Side-chain replacements in a minibinder against a putative GAF sensor protein

The target is a putative GAF sensor protein from Verrucomicrobiota.

Target sequence: MPLPSDLQSAVATGDLSTVLGAALIHFDCQAGTIHLLRDGVLKIAAHKNIPPPVVQIVETVPIGKGIAGLAAQRLEAVTICNLQTDNSGQAKPGAKATGMEGSLAVPMLAQGKLRGVIGIAKASAYDWPQAETDLLTQVAGALAERLPQE

Starting binder sequence: NERAALMKAVRRVLKRNAGKEETVPIIALILKDTALEFYEEMGIKLSKRKKALIKRLAEEIFSFVGYFGFNIDNEEELHDLAMAIVDEVDKN

Predicted starting complex, target first:
Amino acid sequence: MPLPSDLQSAVATGDLSTVLGAALIHFDCQAGTIHLLRDGVLKIAAHKNIPPPVVQIVETVPIGKGIAGLAAQRLEAVTICNLQTDNSGQAKPGAKATGMEGSLAVPMLAQGKLRGVIGIAKASAYDWPQAETDLLTQVAGALAERLPQE
Amino acid sequence: NERAALMKAVRRVLKRNAGKEETVPIIALILKDTALEFYEEMGIKLSKRKKALIKRLAEEIFSFVGYFGFNIDNEEELHDLAMAIVDEVDKN
């Protein structure tokens, strides 16, 4: 299935910052990251509108930490709502009160192998429709297929 | 030394806030106070502008707490978050 032309054009460049920028525009998001899997951990490879002290902290993200680490661990899309919701009915107020409450992370999979994670964030709460989650996942997959095999 | 001073600030701020419910903006307050107490422990006087910068940086880090899964109850993670604030302040 073809991507929308703006996202397809960005993926065709193979440039991580270009893809991230196009995704932020397409989904009306204010901040985002791309991490690549390196030696069992996620290493930051592109970011936009992340404050410099935060970038330093998140240069390396363990699998399972934050929505990016959970997307990598689960090999599926993760949102702030999914992260905040406890199936036992207990939700922690502090995590729900973040300024980037409308966040989505999706794994970058090529032939079932994890290559990285794309995360995008809105400054306000947002329930991500499945169609948008699927679209960003499609972008992530297309980008993953274009990454060097090395 | 600087690491010892910052860890002392970390432990003091965490002890002072022990048992409090984590409501908005308790996390940002903990980060802000940890950075401020570091400078106090080092005997460094801060301008009004630098105090405002610390507050803003703490709030910026807090806005990403869910996205990146920061755990400020962990002494080493709070140390690293506060050091990132201190490093940014020292550049200005």

All structures and binding outcomes described here are computed, not measured.

The first mutant, Glu88→Ser, is predicted to bind about as tightly as the starting design. Glu88, in the binder's fourth helix, rests against target Pro53, which the shorter serine hardly reaches. That contact appears to be worth little, and the starting design remains the baseline.

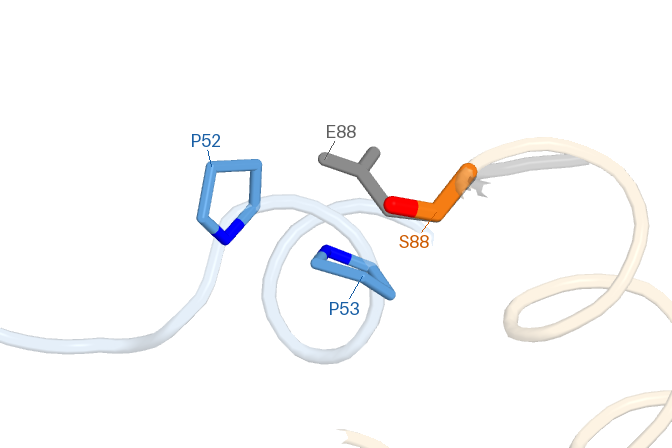
Glu88→Ser beside target Pro52 and Pro53, with the old side chain gray, the new one orange and target residues blue. Only one of the repeated predictions is pictured each time, with dashes for its possible hydrogen bonds; only those that persist from model to model count as bonds in the text.

Following Ile61→Ser, in the third helix, the modelled complex is more stable. Isoleucine leans on target Val54, whereas serine only grazes Pro51, Pro53 and Val54. Binder Leu57, Phe70 and Ala84 gain contacts along this target helix, although Tyr67 loses a hydrogen bond and Leu81 leaves target Ile57. A smaller residue may let its neighbours settle closer. This mutant becomes the baseline.

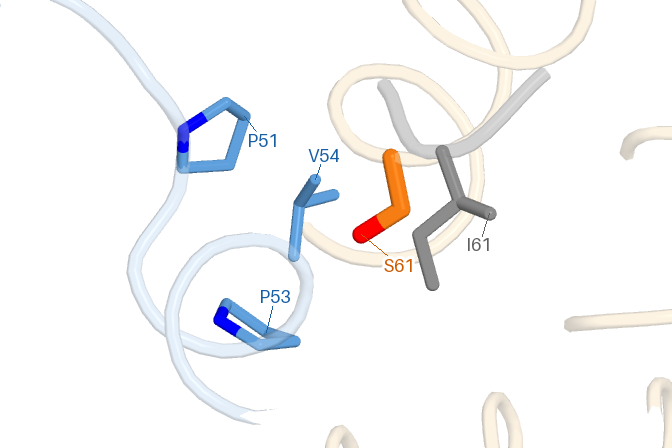
Ile61→Ser with target Pro51, Pro53 and Val54.

Together, Val24→Met and Ile85→Met leave the predicted affinity about the same. In the second helix, Met24 keeps only a trace of valine's contact with target Ala97, while in the fourth, Met85 meets target Pro53 as isoleucine does. New salt bridges from binder Glu22 and Asp73 to target Lys92 bring no net gain, and neither replacement is kept.

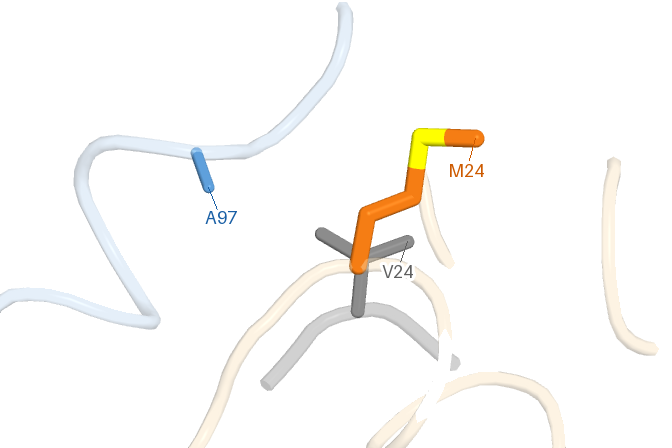
Val24→Met with target Ala97.

The pair Ser63→Leu and Phe70→Ile seems to help predicted binding. Leu63, in the third helix, retains the backbone hydrogen bond to target Met100 and adds nonpolar contact with Gly99. In the following loop, Ile70 reaches only target Ile57, where phenylalanine also covers Val54 and Val58. Binder Leu81 gains contact with target Pro53 and Ile57, while binder Tyr67 loses hydrogen bonds to target Thr33 and Gly119. Better nonpolar fit may outweigh the losses, but neither replacement can be credited alone. Both enter the baseline.

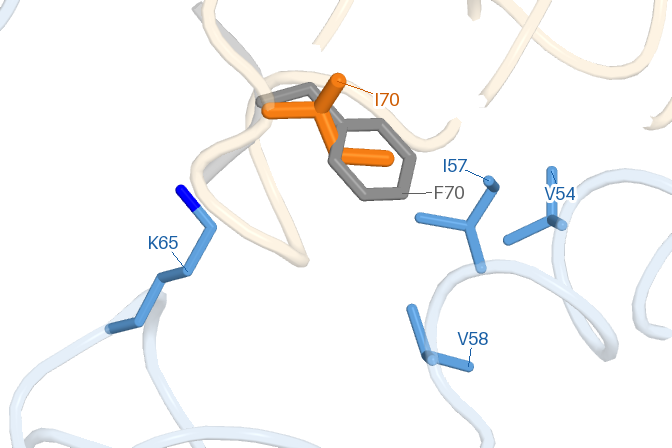
Phe70→Ile with target Val54, Ile57, Val58 and Lys65.

Relative to the baseline, Phe64→Met weakens the computed association. From the third helix, the ring nestles among target Ala31, Ile50, Pro51, Val54 and Met100. Methionine keeps only Ile50 and Val54, and binder Leu63 loses its backbone hydrogen bond. A slender, flexible chain probably cannot fill this nonpolar pocket as a broad ring does, so Phe64 stays.

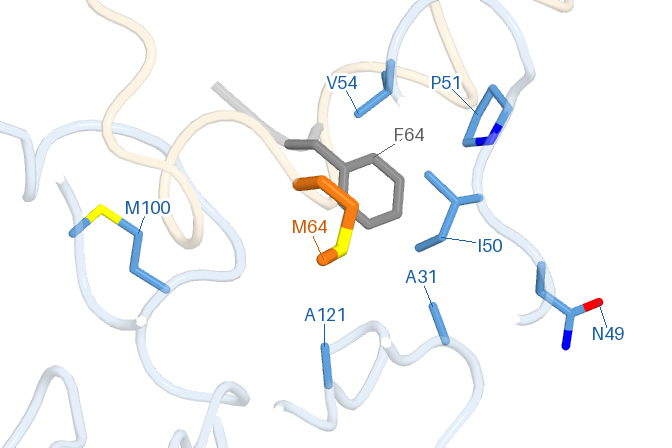
Phe64→Met among target residues including Ala31, Ile50, Pro51, Val54 and Met100.

With Leu57→Phe, the modelled association seems to hold. Either side chain lies against target Pro53 from the binder's third helix. Binder Tyr67 regains hydrogen bonds to target Thr33 and Gly119, while binder Asp87 loses its bond to target Gln56. These shifts may cancel, and the baseline keeps leucine.

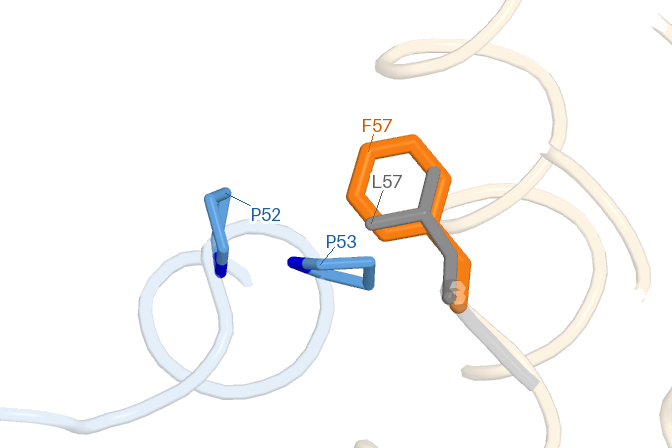
Leu57→Phe with target Pro52 and Pro53.

The Asp80→Trp mutant is predicted to bind far less tightly than the baseline. Aspartate, in the fourth helix, only brushes target Ile57. Tryptophan presses against it, and binder Leu81 loses contact with target Pro53. The bulky ring may disturb the seating of the helix, or the negative charge may matter, but the contacts do not explain so large a loss. Asp80 is retained.

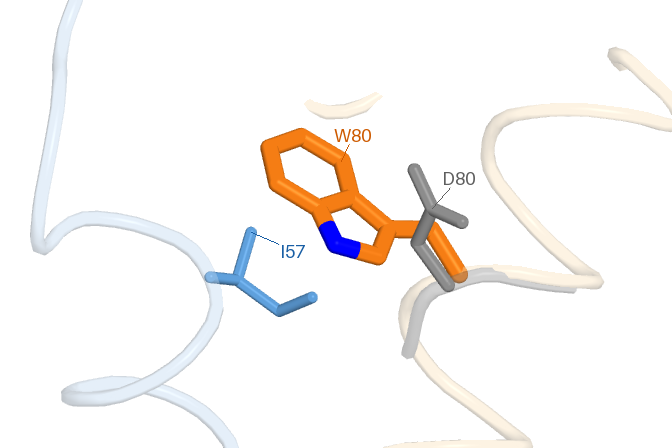
Asp80→Trp with target Ile57.

Following Leu63→Asp and Leu81→Val, the complex is computed to be less stable. Asp63 sits loosely by target Thr98, Gly99 and Met100, without the backbone hydrogen bond. Val81, in the fourth helix, still meets target Ile57 but no longer Pro53, and binder Gly69 loses its hydrogen bond to target Lys65. Either the cost of shielding a charge from water at 63 or the shorter reach at 81 could be responsible. Both are dropped.

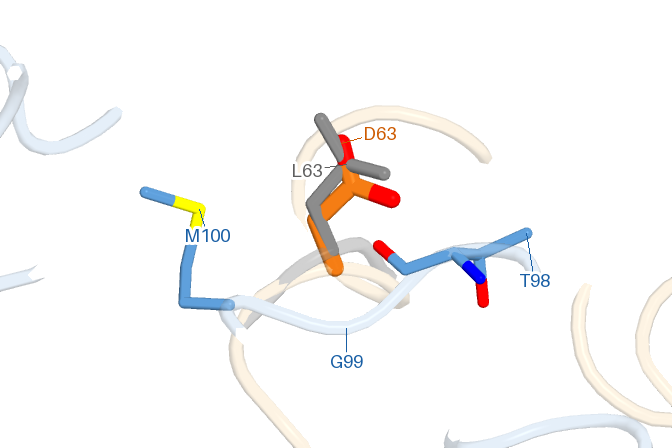
Leu63→Asp with target Thr98, Gly99 and Met100.

The Ile85→Phe replacement does not appreciably alter the binder's expected affinity. The ring takes over isoleucine's contact with target Pro53. Farther away, binder Leu63 and Phe64 lose their hold on target Met100, while binder Tyr67 and Phe68 find new partners. The extra bulk offers no evident advantage and is not adopted.

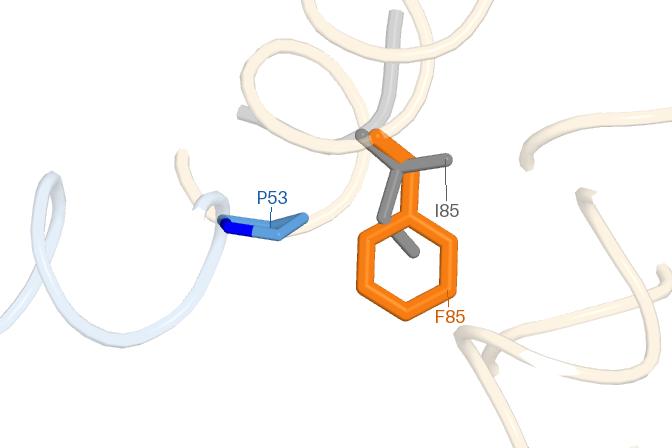
Ile85→Phe with target Pro53.

In the predictions, Phe62→Ala seems to help. This third-helix phenylalanine only skims target Thr98, and alanine has no lasting contact with the target. Next door, binder Leu63 gives up its packing against target Gly99, and its backbone hydrogen bond moves from Met100 to Gly99. Removing a little-used ring may ease the fit against this target loop, though the contacts leave the cause uncertain. Ala62 joins the baseline.

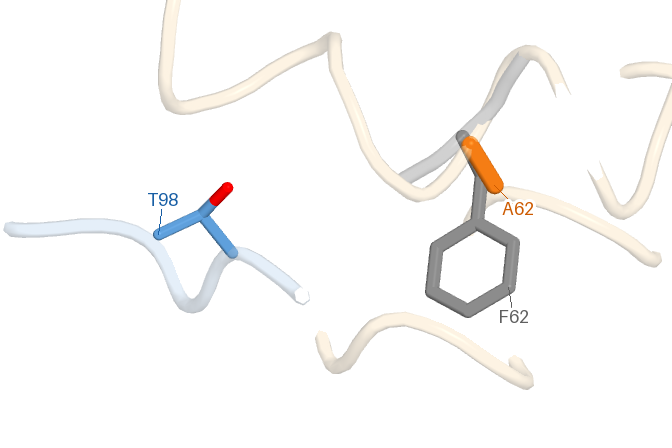
Phe62→Ala with target Thr98.

Compared with this baseline, Asn71→Gln leaves the computed association essentially unchanged. The loop asparagine forms a hydrogen bond to target Lys96, whereas the longer glutamine makes only glancing contact with Lys65. The backbone bond from binder Leu63 also returns to target Met100. The Lys96 bond appears dispensable, but with nothing gained, Asn71 stays.

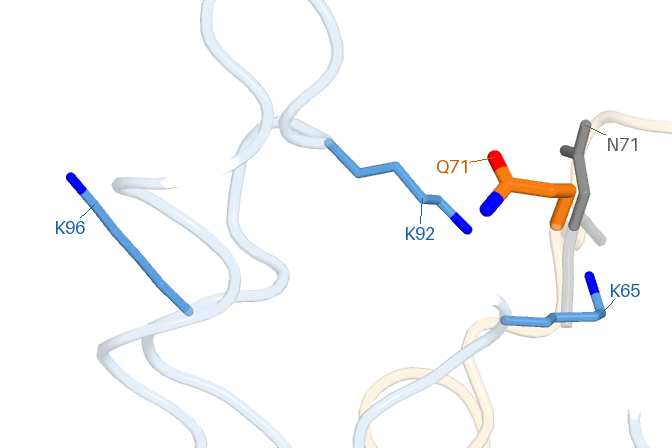
Asn71→Gln with target Lys65, Lys92 and Lys96.

With Asp80→Glu, predicted binding seems to hold steady. Both acids lie just within reach of target Ile57, and binder Leu63 loses its backbone bond to target Gly99 at no apparent cost. Unlike tryptophan, glutamate preserves the charge and adds little bulk, which may be why it is tolerated. The baseline is unchanged.

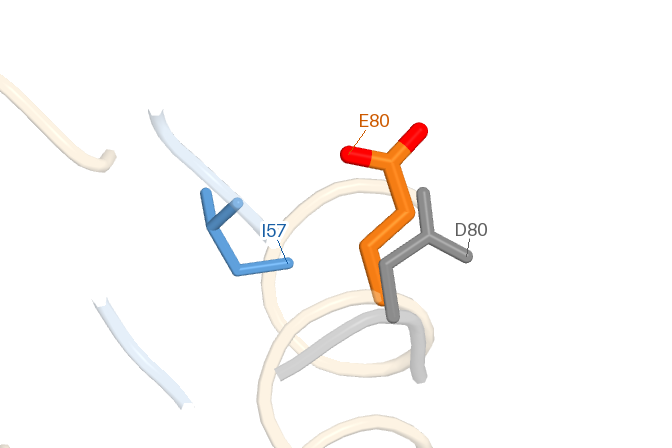
Asp80→Glu with target Ile57.

The Ile27→Leu mutant is expected to bind about as tightly as the baseline. Leucine, in the second helix, makes fuller contact with target Ala97 than isoleucine does. An alanine offers little surface to bury, which may explain the lack of benefit. Ile27 remains.

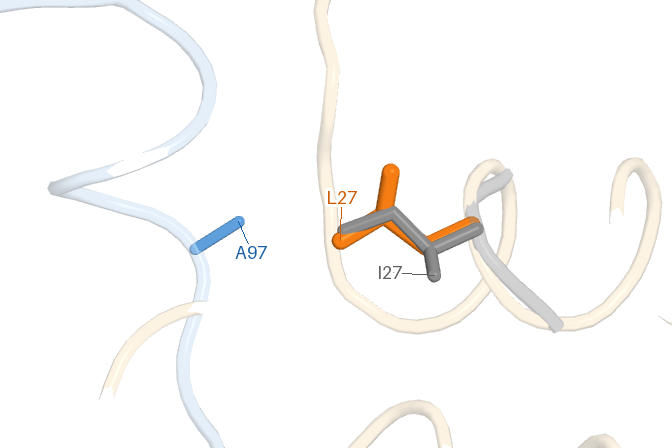
Ile27→Leu with target Ala97.

After Phe64→Glu and Tyr67→Phe, both in the third helix, the modelled complex is less stable. Of the ring's former partners, Glu64 retains only target Val54. Phe67 behaves much like tyrosine, keeping the backbone hydrogen bond to target Ile67 and contact with Ile67 and Ser103. Binder Leu63 and Asp87 lose their hydrogen bonds to target Gly99 and Gln56. A carboxylate in the nonpolar pocket is the likelier cause, although this mutant does not isolate it. Neither replacement is kept.

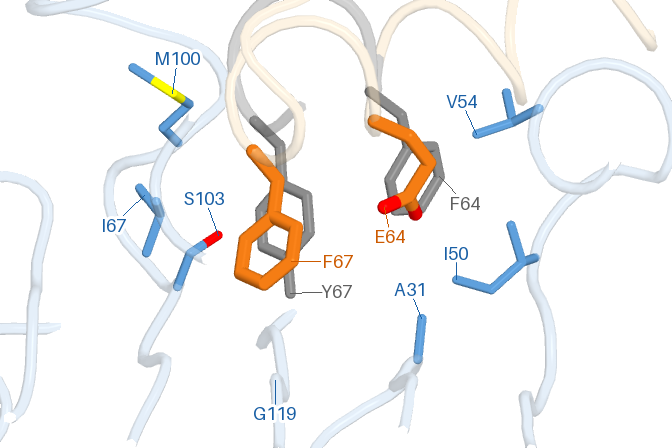
Phe64→Glu and Tyr67→Phe among target residues including Ile50, Val54, Ile67, Met100 and Ser103.

Ile85→Leu makes little difference to the predicted affinity. Leucine rests on target Pro53, as isoleucine, methionine and phenylalanine all do, so this position seems indifferent to the shape of its nonpolar side chain. The baseline keeps isoleucine.

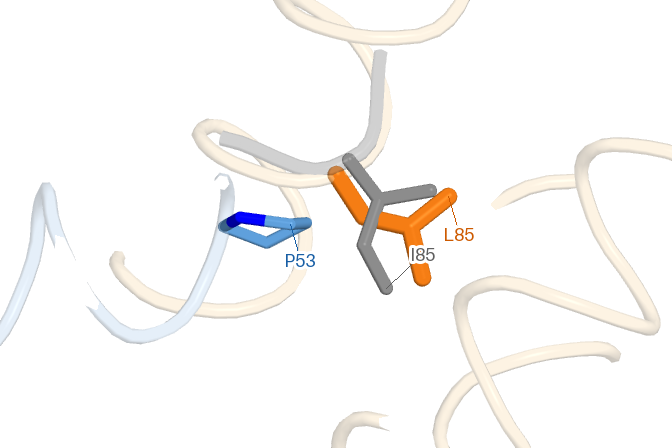
Ile85→Leu with target Pro53.

Combining Tyr67→Leu with Ile72→Trp seems to do nothing to computed binding. Leu67 preserves the backbone bond to target Ile67 and contact with Ile67 and Ser103, trading Ala121 for Met100. In the binder's loop, Trp72 loses isoleucine's faint contact with target Lys96. An aromatic ring at 67 thus appears optional, at least in this pairing. Neither replacement is carried forward.

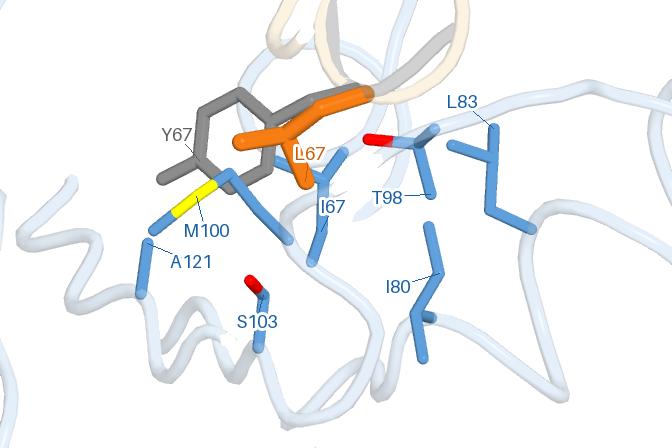
Tyr67→Leu among target residues including Ile67, Met100, Ser103 and Ala121.

Relative to the baseline, Ser61→Val leaves the modelled association about the same. Valine fits against target Pro53 and Val54, which serine scarcely reaches, while binder Leu81 loses contact with that proline. Since valine is also nonpolar, the earlier drawback of isoleucine may lie in its size, though the surrounding sequence now differs. Ser61 stays.

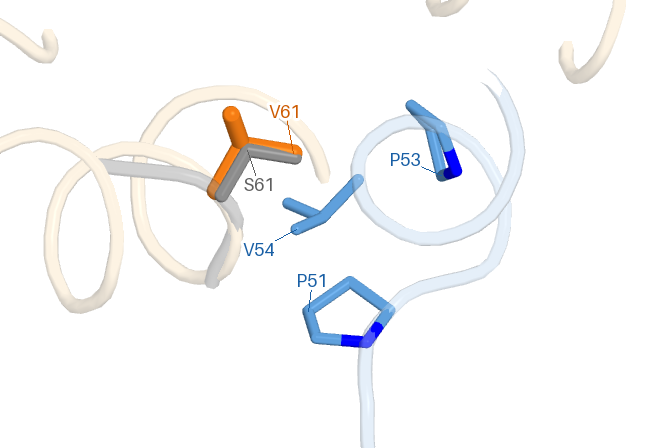
Ser61→Val with target Pro51, Pro53 and Val54.

The best design in the series carries Ile61→Ser, Phe62→Ala, Ser63→Leu and Phe70→Ile, and is predicted to bind far more tightly than the start.

Final binder sequence: NERAALMKAVRRVLKRNAGKEETVPIIALILKDTALEFYEEMGIKLSKRKKALIKRLAEESALFVGYFGINIDNEEELHDLAMAIVDEVDKN

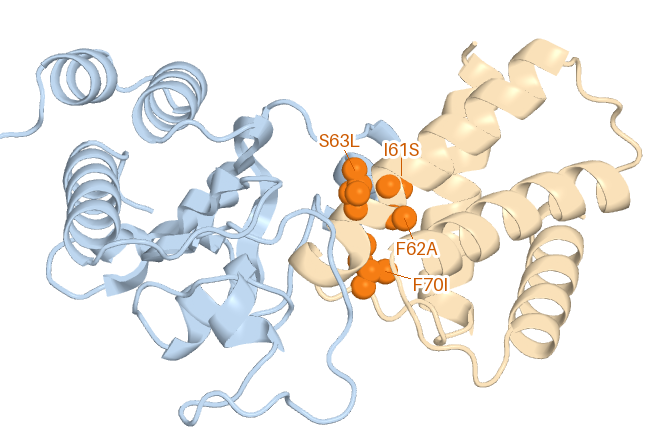
The final complex, with the target pale blue, the binder pale orange and side chains that differ from the start as orange spheres.

Against this target, the predictions favor a nonpolar interface centred on the binder's third helix. Position 64 does best with phenylalanine, filling the pocket lined by target Ala31, Ile50, Pro51, Val54 and Met100. Nearby, binder Phe68, which is never varied, covers target Val54 and Val58. Position 67 bonds through its backbone to target Ile67 and appears to accept either tyrosine or leucine. Leucine at 63, beside target Gly99, and isoleucine at 70, against target Ile57, are favored as a pair. Small residues suit the flanks: serine or valine at 61 and alanine at 62.

Around this core, nonpolar side chains at binder positions 57, 81 and 85 surround target Pro53, with latitude in shape at 57 and 85. Polar links include binder Gly69 and Glu77 to target Lys65, but added salt bridges bring no predicted gain. The predictions argue against methionine at 64 and especially tryptophan at 80, where either acid serves. Less certainly, because the evidence comes from paired replacements, they also argue against a negative charge at 63 or 64 and a shorter side chain at 81.